The starting design is a helical minibinder of 65 residues that sits against an MmcQ/YjbR family DNA-binding protein from Actinomycetes. All structures and binding effects described here are computed, not measured in a laboratory.

Target sequence: MTTESEWRAAAESLPEVTERPAWGMTCYRVRDKIFTSMDPDEPETVGVAVDKGERAALLAGEPEKYFVKEGHDDNYHWMRVRLTEVGAEELREVLEDAWRLKAPKRVVRTWEEGREGAVGG

Starting design: YSDEERFEDVAEEAYLALPNGMIRLFLQFLAEARRRGLHPRYRGDPEAAEQRLEEDFRAFARRHQ

The binder's Ala14, Leu18, Pro19, Phe26, Glu54 and Phe57 gather around Trp23, in a loop of the target, while its Ala17 and Pro19 touch the nearby Met25. From binder helix 1, Glu12, Tyr15 and Leu16 meet an aromatic patch formed by the target's His72, Tyr76 and Trp78, and Glu13 pairs with the target's Lys102. From helix 4, Glu47 and Glu50 face the target strands that carry Arg20 and Arg29.

Each mutant is made from the running best, initially this design, and compared with it.

## H64R

If the H64R mutant were made, would it lose grip on the target? No, its predicted grip stays about the same. Position 64 lies at the end of binder helix 4, where neither histidine nor arginine keeps up any contact with the target. The starting design remains the running best.

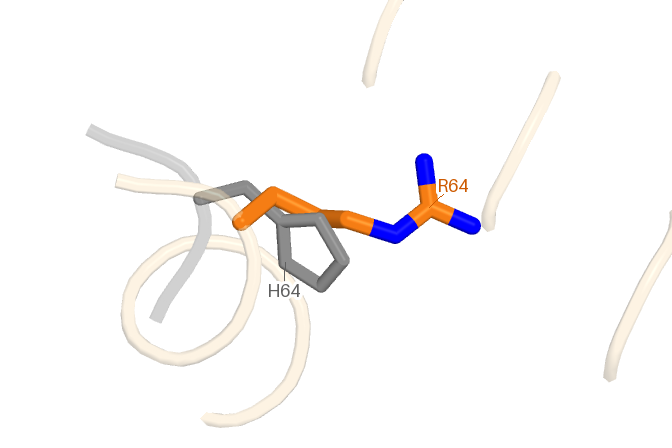
H64R is shown with the old side chain in gray and the new one in orange; target residues, blue in these close-ups, are too distant to appear here. Here and below, any dashes link polar atoms that lie close in one sampled model; the text follows the consensus of the predictions, so the two can differ.

## E47Q

Is binding lost with E47Q? No, it is predicted to be roughly preserved. Glu47, in binder helix 4, forms a salt bridge with the target's Arg20, whereas the neutral glutamine only rests against it. The binder's Phe26 also loses touch with target Trp23. This salt bridge appears to contribute little, and the substitution is not kept.

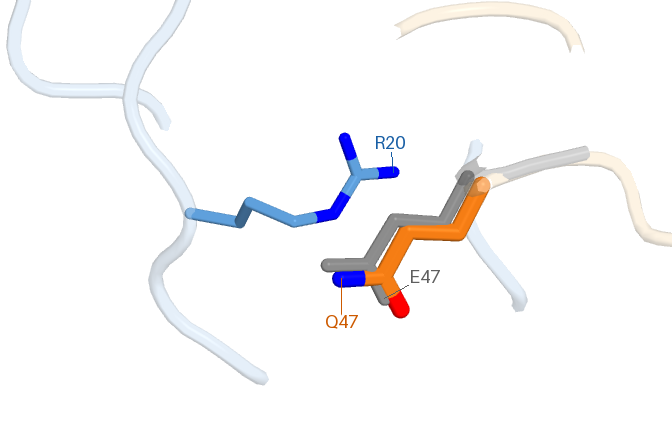
E47Q is shown beside the target's Arg20.

## I23Q

Does the I23Q mutant still hold onto the target as well as before? Yes, about as well, by prediction. Like the isoleucine it replaces in binder helix 2, glutamine lies against the target's His72, and it adds a hydrogen bond to Lys69. The binder shifts, however: its Tyr15 trades hydrogen bonds with target Gly71 and His72 for bonds to Asp73, and its Ala14 loses the bond to target Trp23. Gains and losses may cancel, and Ile23 stays.

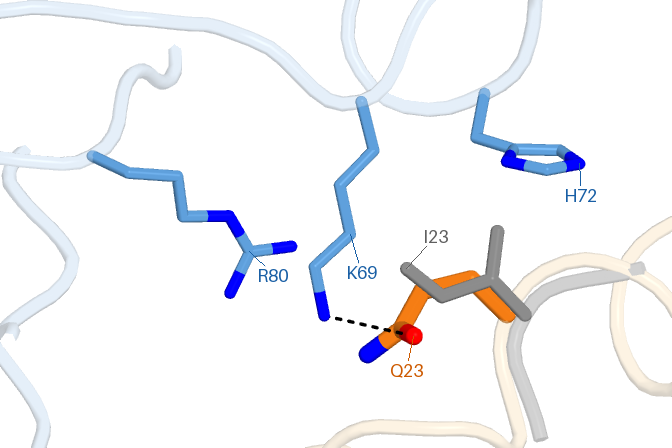
I23Q is shown near the target's Lys69, His72 and Arg80, with the old binder overlaid on the new pose.

## I23D

Would I23D be considered an affinity-maturing change? Yes, it raises the predicted affinity. Aspartate keeps the contact with the target's His72, and the binder's Asn20 gains a hydrogen bond to target Lys69. A small, negatively charged side chain plausibly suits the neighborhood of a lysine and a histidine better than neutral isoleucine or glutamine does. This mutant becomes the running best.

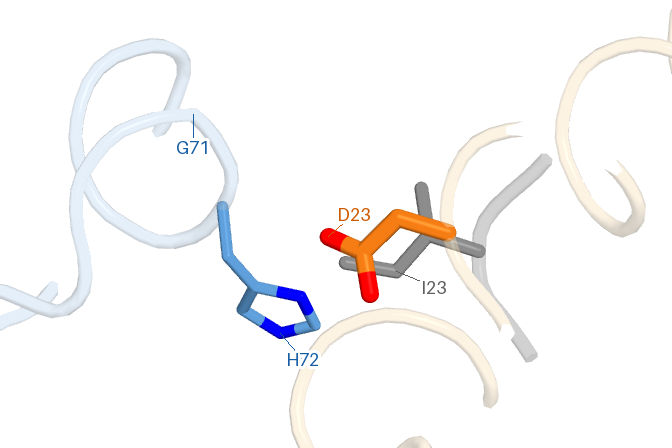
I23D is shown with the target's Gly71 and His72.

## Y15F

Would dropping Y15F from the panel mean missing a better binder? No, it is predicted to bind about the same. Removing the hydroxyl from Tyr15, in binder helix 1, removes a hydrogen bond to the backbone of target Gly71. The ring still lies against the target's His72 and Tyr76, and the backbone bond to His72 survives. The hydroxyl seems dispensable, though the running best keeps tyrosine.

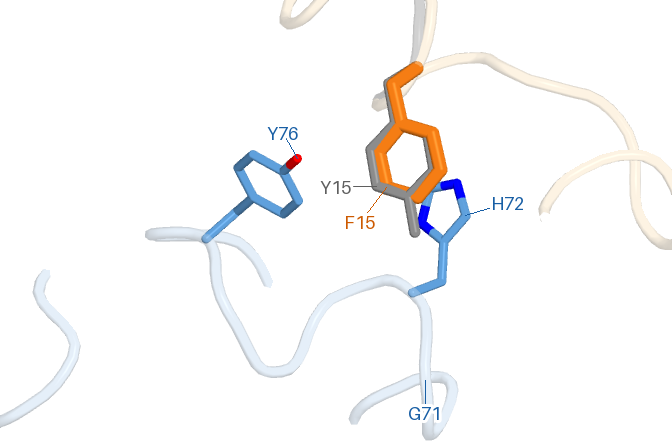
Y15F is shown among the target's Gly71, His72 and Tyr76.

## E50W

If the E50W mutant were made, would it lose grip on the target? Yes, its grip is expected to loosen. Glu50, in binder helix 4, forms salt bridges with the target's Arg20 and Arg29. Tryptophan leans on target Ala22 and Trp23 instead, and the binder's Ala17 parts from target Met25. The new nonpolar contact apparently cannot repay the lost charge pairing, so Glu50 stays.

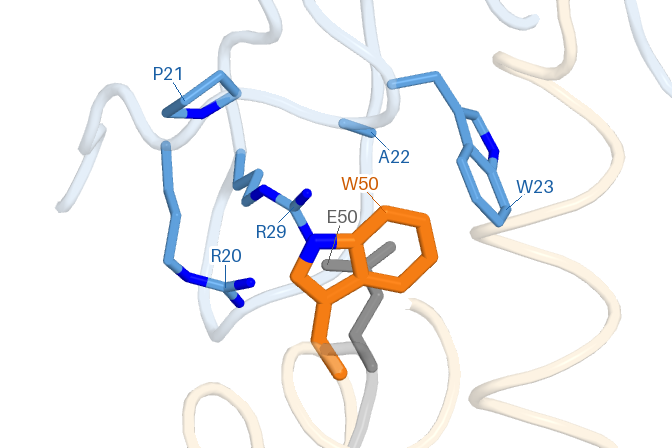
E50W is shown with the target's Arg20, Pro21, Ala22, Trp23 and Arg29.

## E12Q and L18P

Is binding lost with E12Q and L18P together? Yes, predicted binding declines sharply. In the running best, Glu12 of helix 1 touches the target's Tyr76, and Leu18, in the following loop, touches target Trp23. The mutant cannot be placed reliably on the target, so its contacts are unknown. Proline may distort the loop by restricting its backbone, but this pair does not separate the two effects. Neither substitution is kept.

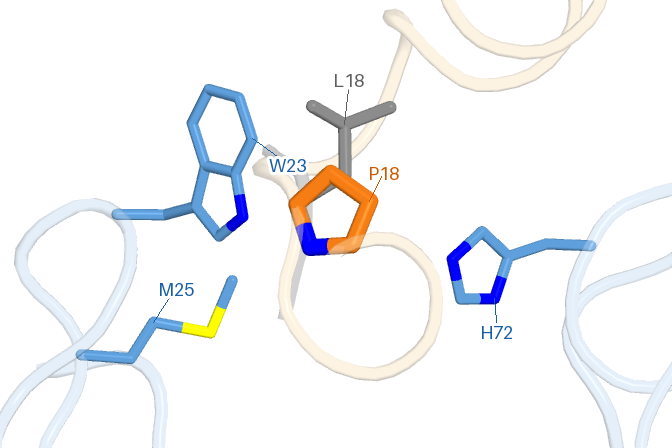
L18P is shown with the target's Trp23, Met25 and His72.

## D23L

Does the D23L mutant hold onto the target as well as the running best? No, it is predicted to hold on less well. The binder's Asp23 rests against target His72, whereas leucine only grazes Gly71. Binder Asn20 loses its hydrogen bond to target Lys69, although Tyr15 gains one to the target's His72 backbone and Ala17 reaches target Ala22. The result fits a preference for negative charge here, and Asp23 stays.

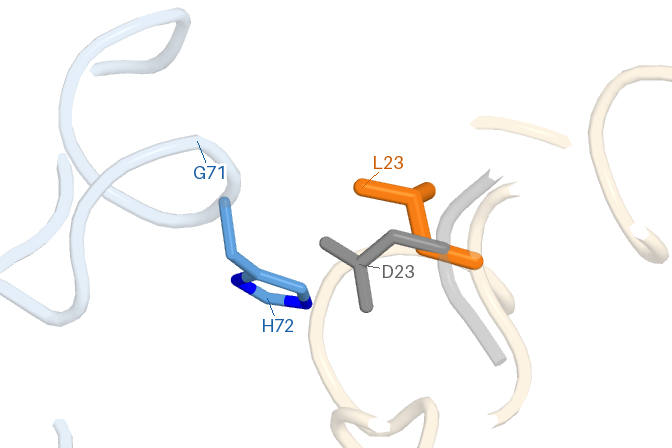
D23L is shown beside the target's Gly71 and His72.

## L18R

Would L18R count as an affinity-maturing change? No, it severely erodes the computed affinity. The binder's Leu18 offers a nonpolar surface to the target's Trp23, and with arginine in that loop no dependable bound arrangement emerges. A long, charged side chain probably fits poorly in the largely hydrophobic cluster around the tryptophan. Leu18 is retained.

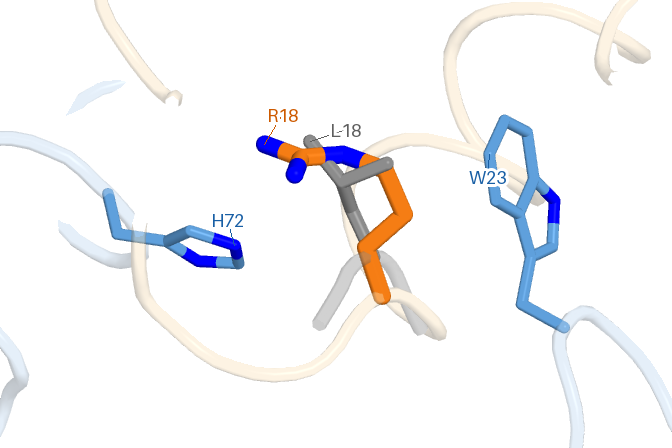
L18R is shown with the target's Trp23 and His72.

## A17D and P19I

Would leaving out the mutant with A17D and P19I mean missing a better binder? No, its predicted binding falls steeply. Ala17 ends binder helix 1 against the target's Met25, and Pro19, in the loop, touches both Met25 and Trp23. The mutant's position on the target is uncertain. A buried charge, the loss of proline's rigidity, or both could be responsible, and neither substitution is carried forward.

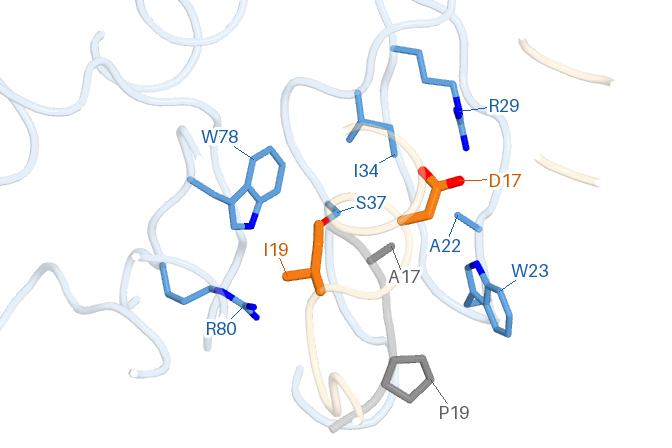
A17D and P19I are shown with the target's Ala22, Trp23, Arg29, Ile34, Ser37, Trp78 and Arg80.

## L18A

If the L18A mutant were made, would it lose grip on the target? Yes, its modelled grip loosens greatly. Alanine is nonpolar but lacks the branch with which the binder's Leu18 reaches target Trp23, and the complex can no longer be modelled with confidence. Taken with the arginine result, this suggests that the position needs both hydrophobic character and enough bulk. Leu18 stays.

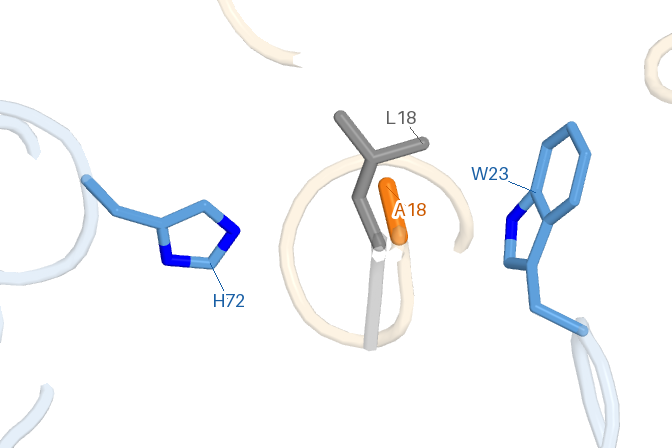
L18A is shown near the target's Trp23 and His72.

## E47R and E50R

Is binding lost when E47R is combined with E50R? Yes, a large decline is predicted. In helix 4 of the running best, Glu47 lies against the target's Arg20, and Glu50 forms salt bridges with Arg20 and Arg29. The mutant has no trustworthy placement to inspect, but repulsion between the new arginines and the target's own is a likely cause. The share due to each substitution is unknown, and both glutamates remain.

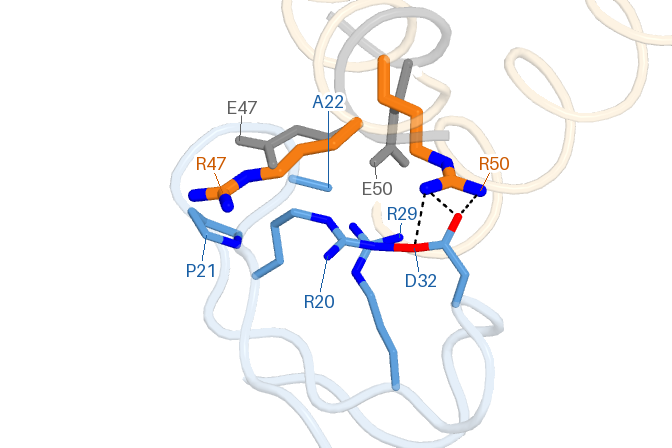
E47R and E50R are shown with the target's Arg20, Pro21, Ala22, Arg29 and Asp32.

## D23Y

Does the D23Y mutant still hold onto the target as well as before? No, its predicted hold is weaker. Tyrosine touches the target's His72 as aspartate does, and nothing changes elsewhere, so the contacts do not explain the decline. Negative charge, which every other residue tried at binder position 23 lacks, remains a reasonable explanation for aspartate's advantage. Asp23 is kept.

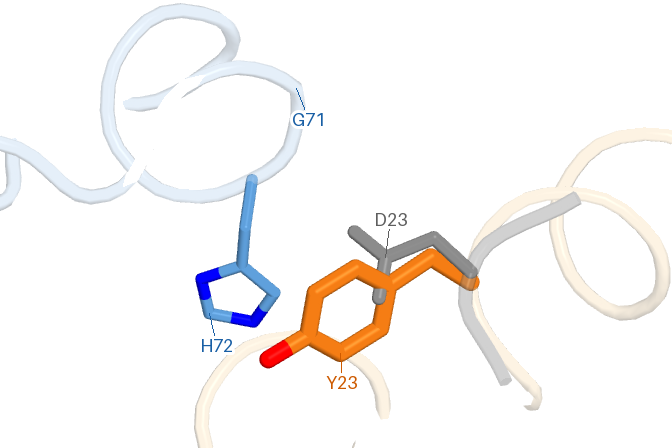
D23Y is shown next to the target's Gly71 and His72.

## Y15S and E54D

Would Y15S together with E54D mature affinity? No, the pair is predicted to erode it heavily. The binder's Tyr15 lies against target His72 and Tyr76, while Glu54, in helix 4 of the running best, touches target Trp23 and hydrogen-bonds to its backbone. Serine removes the ring, aspartate shortens the acid's reach, and the mutant finds no clear seat on the target. Either loss could matter, and both substitutions are set aside.

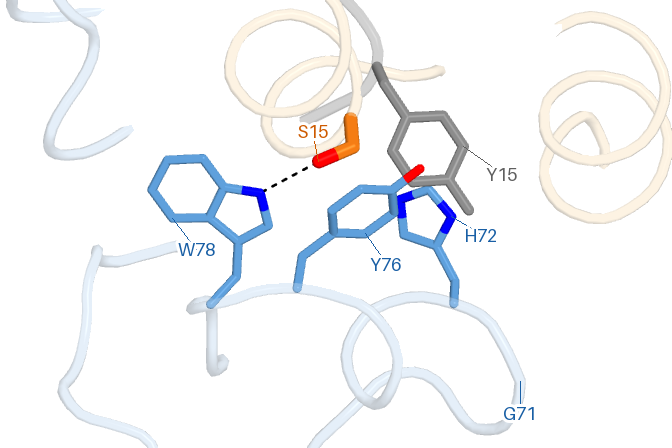
Y15S is shown with the target's Gly71, His72, Tyr76 and Trp78.

## A17S

Would dropping A17S from the panel mean missing a better binder? No, it is expected to bind far less well. The binder's Ala17 sits against target Met25, and with serine the binding arrangement becomes uncertain. Since serine adds only a hydroxyl, the site may be too tight for it, or may bury it without a hydrogen-bonding partner. Ala17 stays.

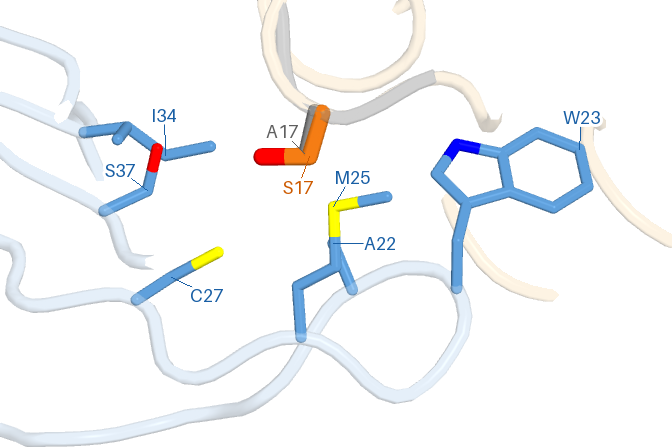
A17S is shown among the target's Ala22, Trp23, Met25, Cys27, Ile34 and Ser37.

## F26M

If the F26M mutant were made, would it lose grip on the target? Yes, its predicted grip loosens. Methionine, in binder helix 2, touches the target's Trp23 as phenylalanine does, but helix 1 changes partners. Its Glu13 leaves target Lys33, Ile34 and Lys102 for a salt bridge with Arg29, and its Ala17 picks up target Ala22 and Trp23. The rigid ring may keep the interface in register better than a flexible chain can. Phe26 remains.

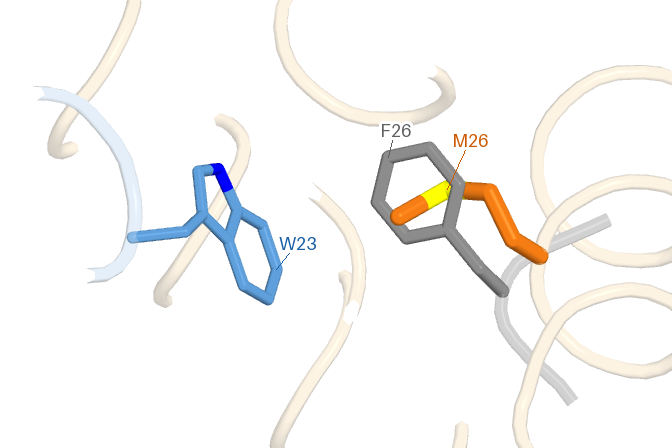
F26M is shown beside the target's Trp23.

## E13Q and L16I

Is binding lost with E13Q and L16I together? No, a gain is predicted. Both lie in binder helix 1. Gln13 gives up the salt bridge to the target's Lys102 but still touches Lys33 and hydrogen-bonds to the Ile34 backbone. Ile16 keeps leucine's contacts with target Tyr76 and Trp78, and its backbone makes a hydrogen bond to His72 that the running best lacks. Isoleucine's shape may suit this aromatic patch, but neither substitution can be credited alone. Both join Asp23 in the new running best.

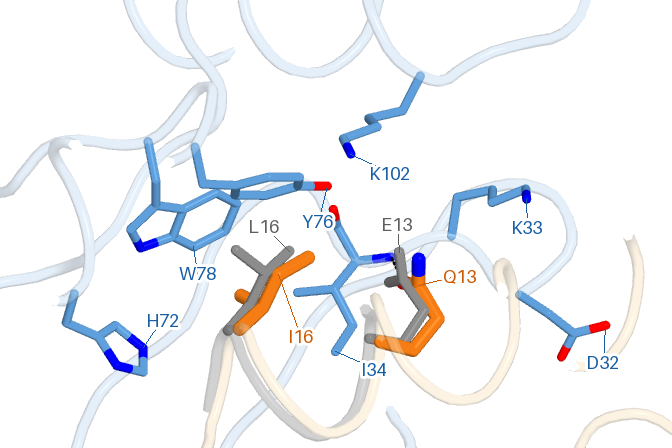
E13Q and L16I are shown with the target's Asp32, Lys33, Ile34, His72, Tyr76, Trp78 and Lys102.

## A14L

Does the A14L mutant still hold onto the target as well as before? Yes, and it is predicted to hold even better. In binder helix 1, alanine and leucine both touch the target's Trp23 and hydrogen-bond to it through their backbone. The partner is unchanged, so the gain may come from the larger side chain covering more of the tryptophan ring. Leu14 is carried forward.

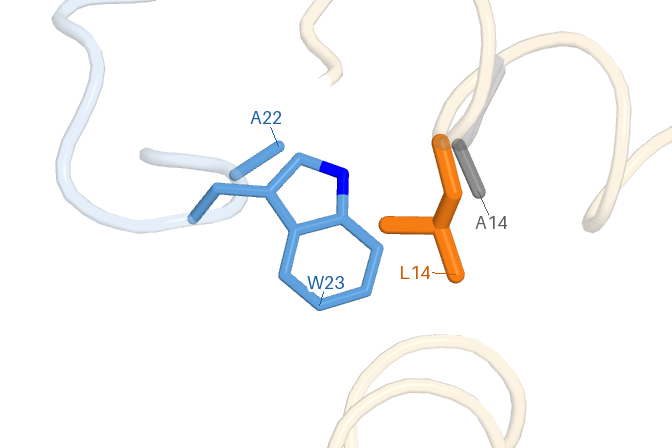
A14L is shown with the target's Ala22 and Trp23.

## The overall best and what the target favors

The best design of the series carries E13Q, A14L, L16I and I23D. It is predicted to bind far better than the starting design, and its interface is modelled with confidence.

Final design: YSDEERFEDVAEQLYIALPNGMDRLFLQFLAEARRRGLHPRYRGDPEAAEQRLEEDFRAFARRHQ

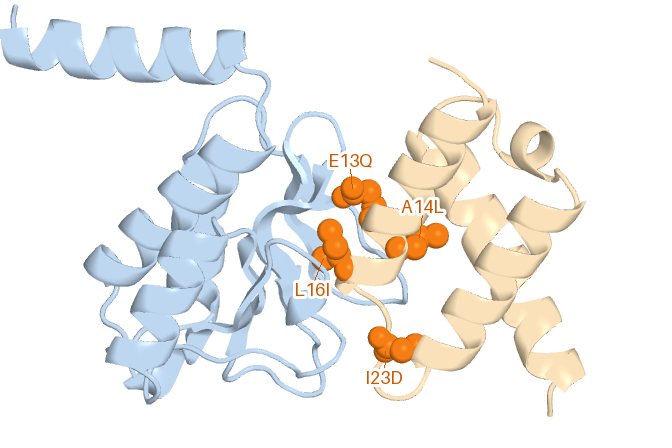
The whole final complex is shown with the target in pale blue, the binder in pale orange and the side chains that differ from the start as orange spheres.

The predictions favor a binder that fits closely around the target's Trp23 and Met25 with nonpolar side chains: leucine at binder positions 14 and 18, phenylalanine at 26 and a small alanine at 17. Pro19, Glu54 and Phe57 also line this site, though none is tested alone.

At the target's aromatic patch, they support a ring at binder position 15, with or without its hydroxyl, and favor isoleucine at 16 when paired with glutamine at 13. Aspartate is the preferred residue among those tried at binder position 23, and in the final complex it hydrogen-bonds to target His72 while binder Asn20 bonds to target Lys69. Opposite the target's Arg20 and Arg29, glutamate is favored at binder position 50, whereas the charge at 47 appears optional.

The predictions argue against shrinking Leu18 or making it positive, adding polarity or bulk at 17, replacing the ring at 26 with a flexible chain, exchanging the acids at 23 or 50 for bulky neutral residues, and facing the target's arginines with more positive charge.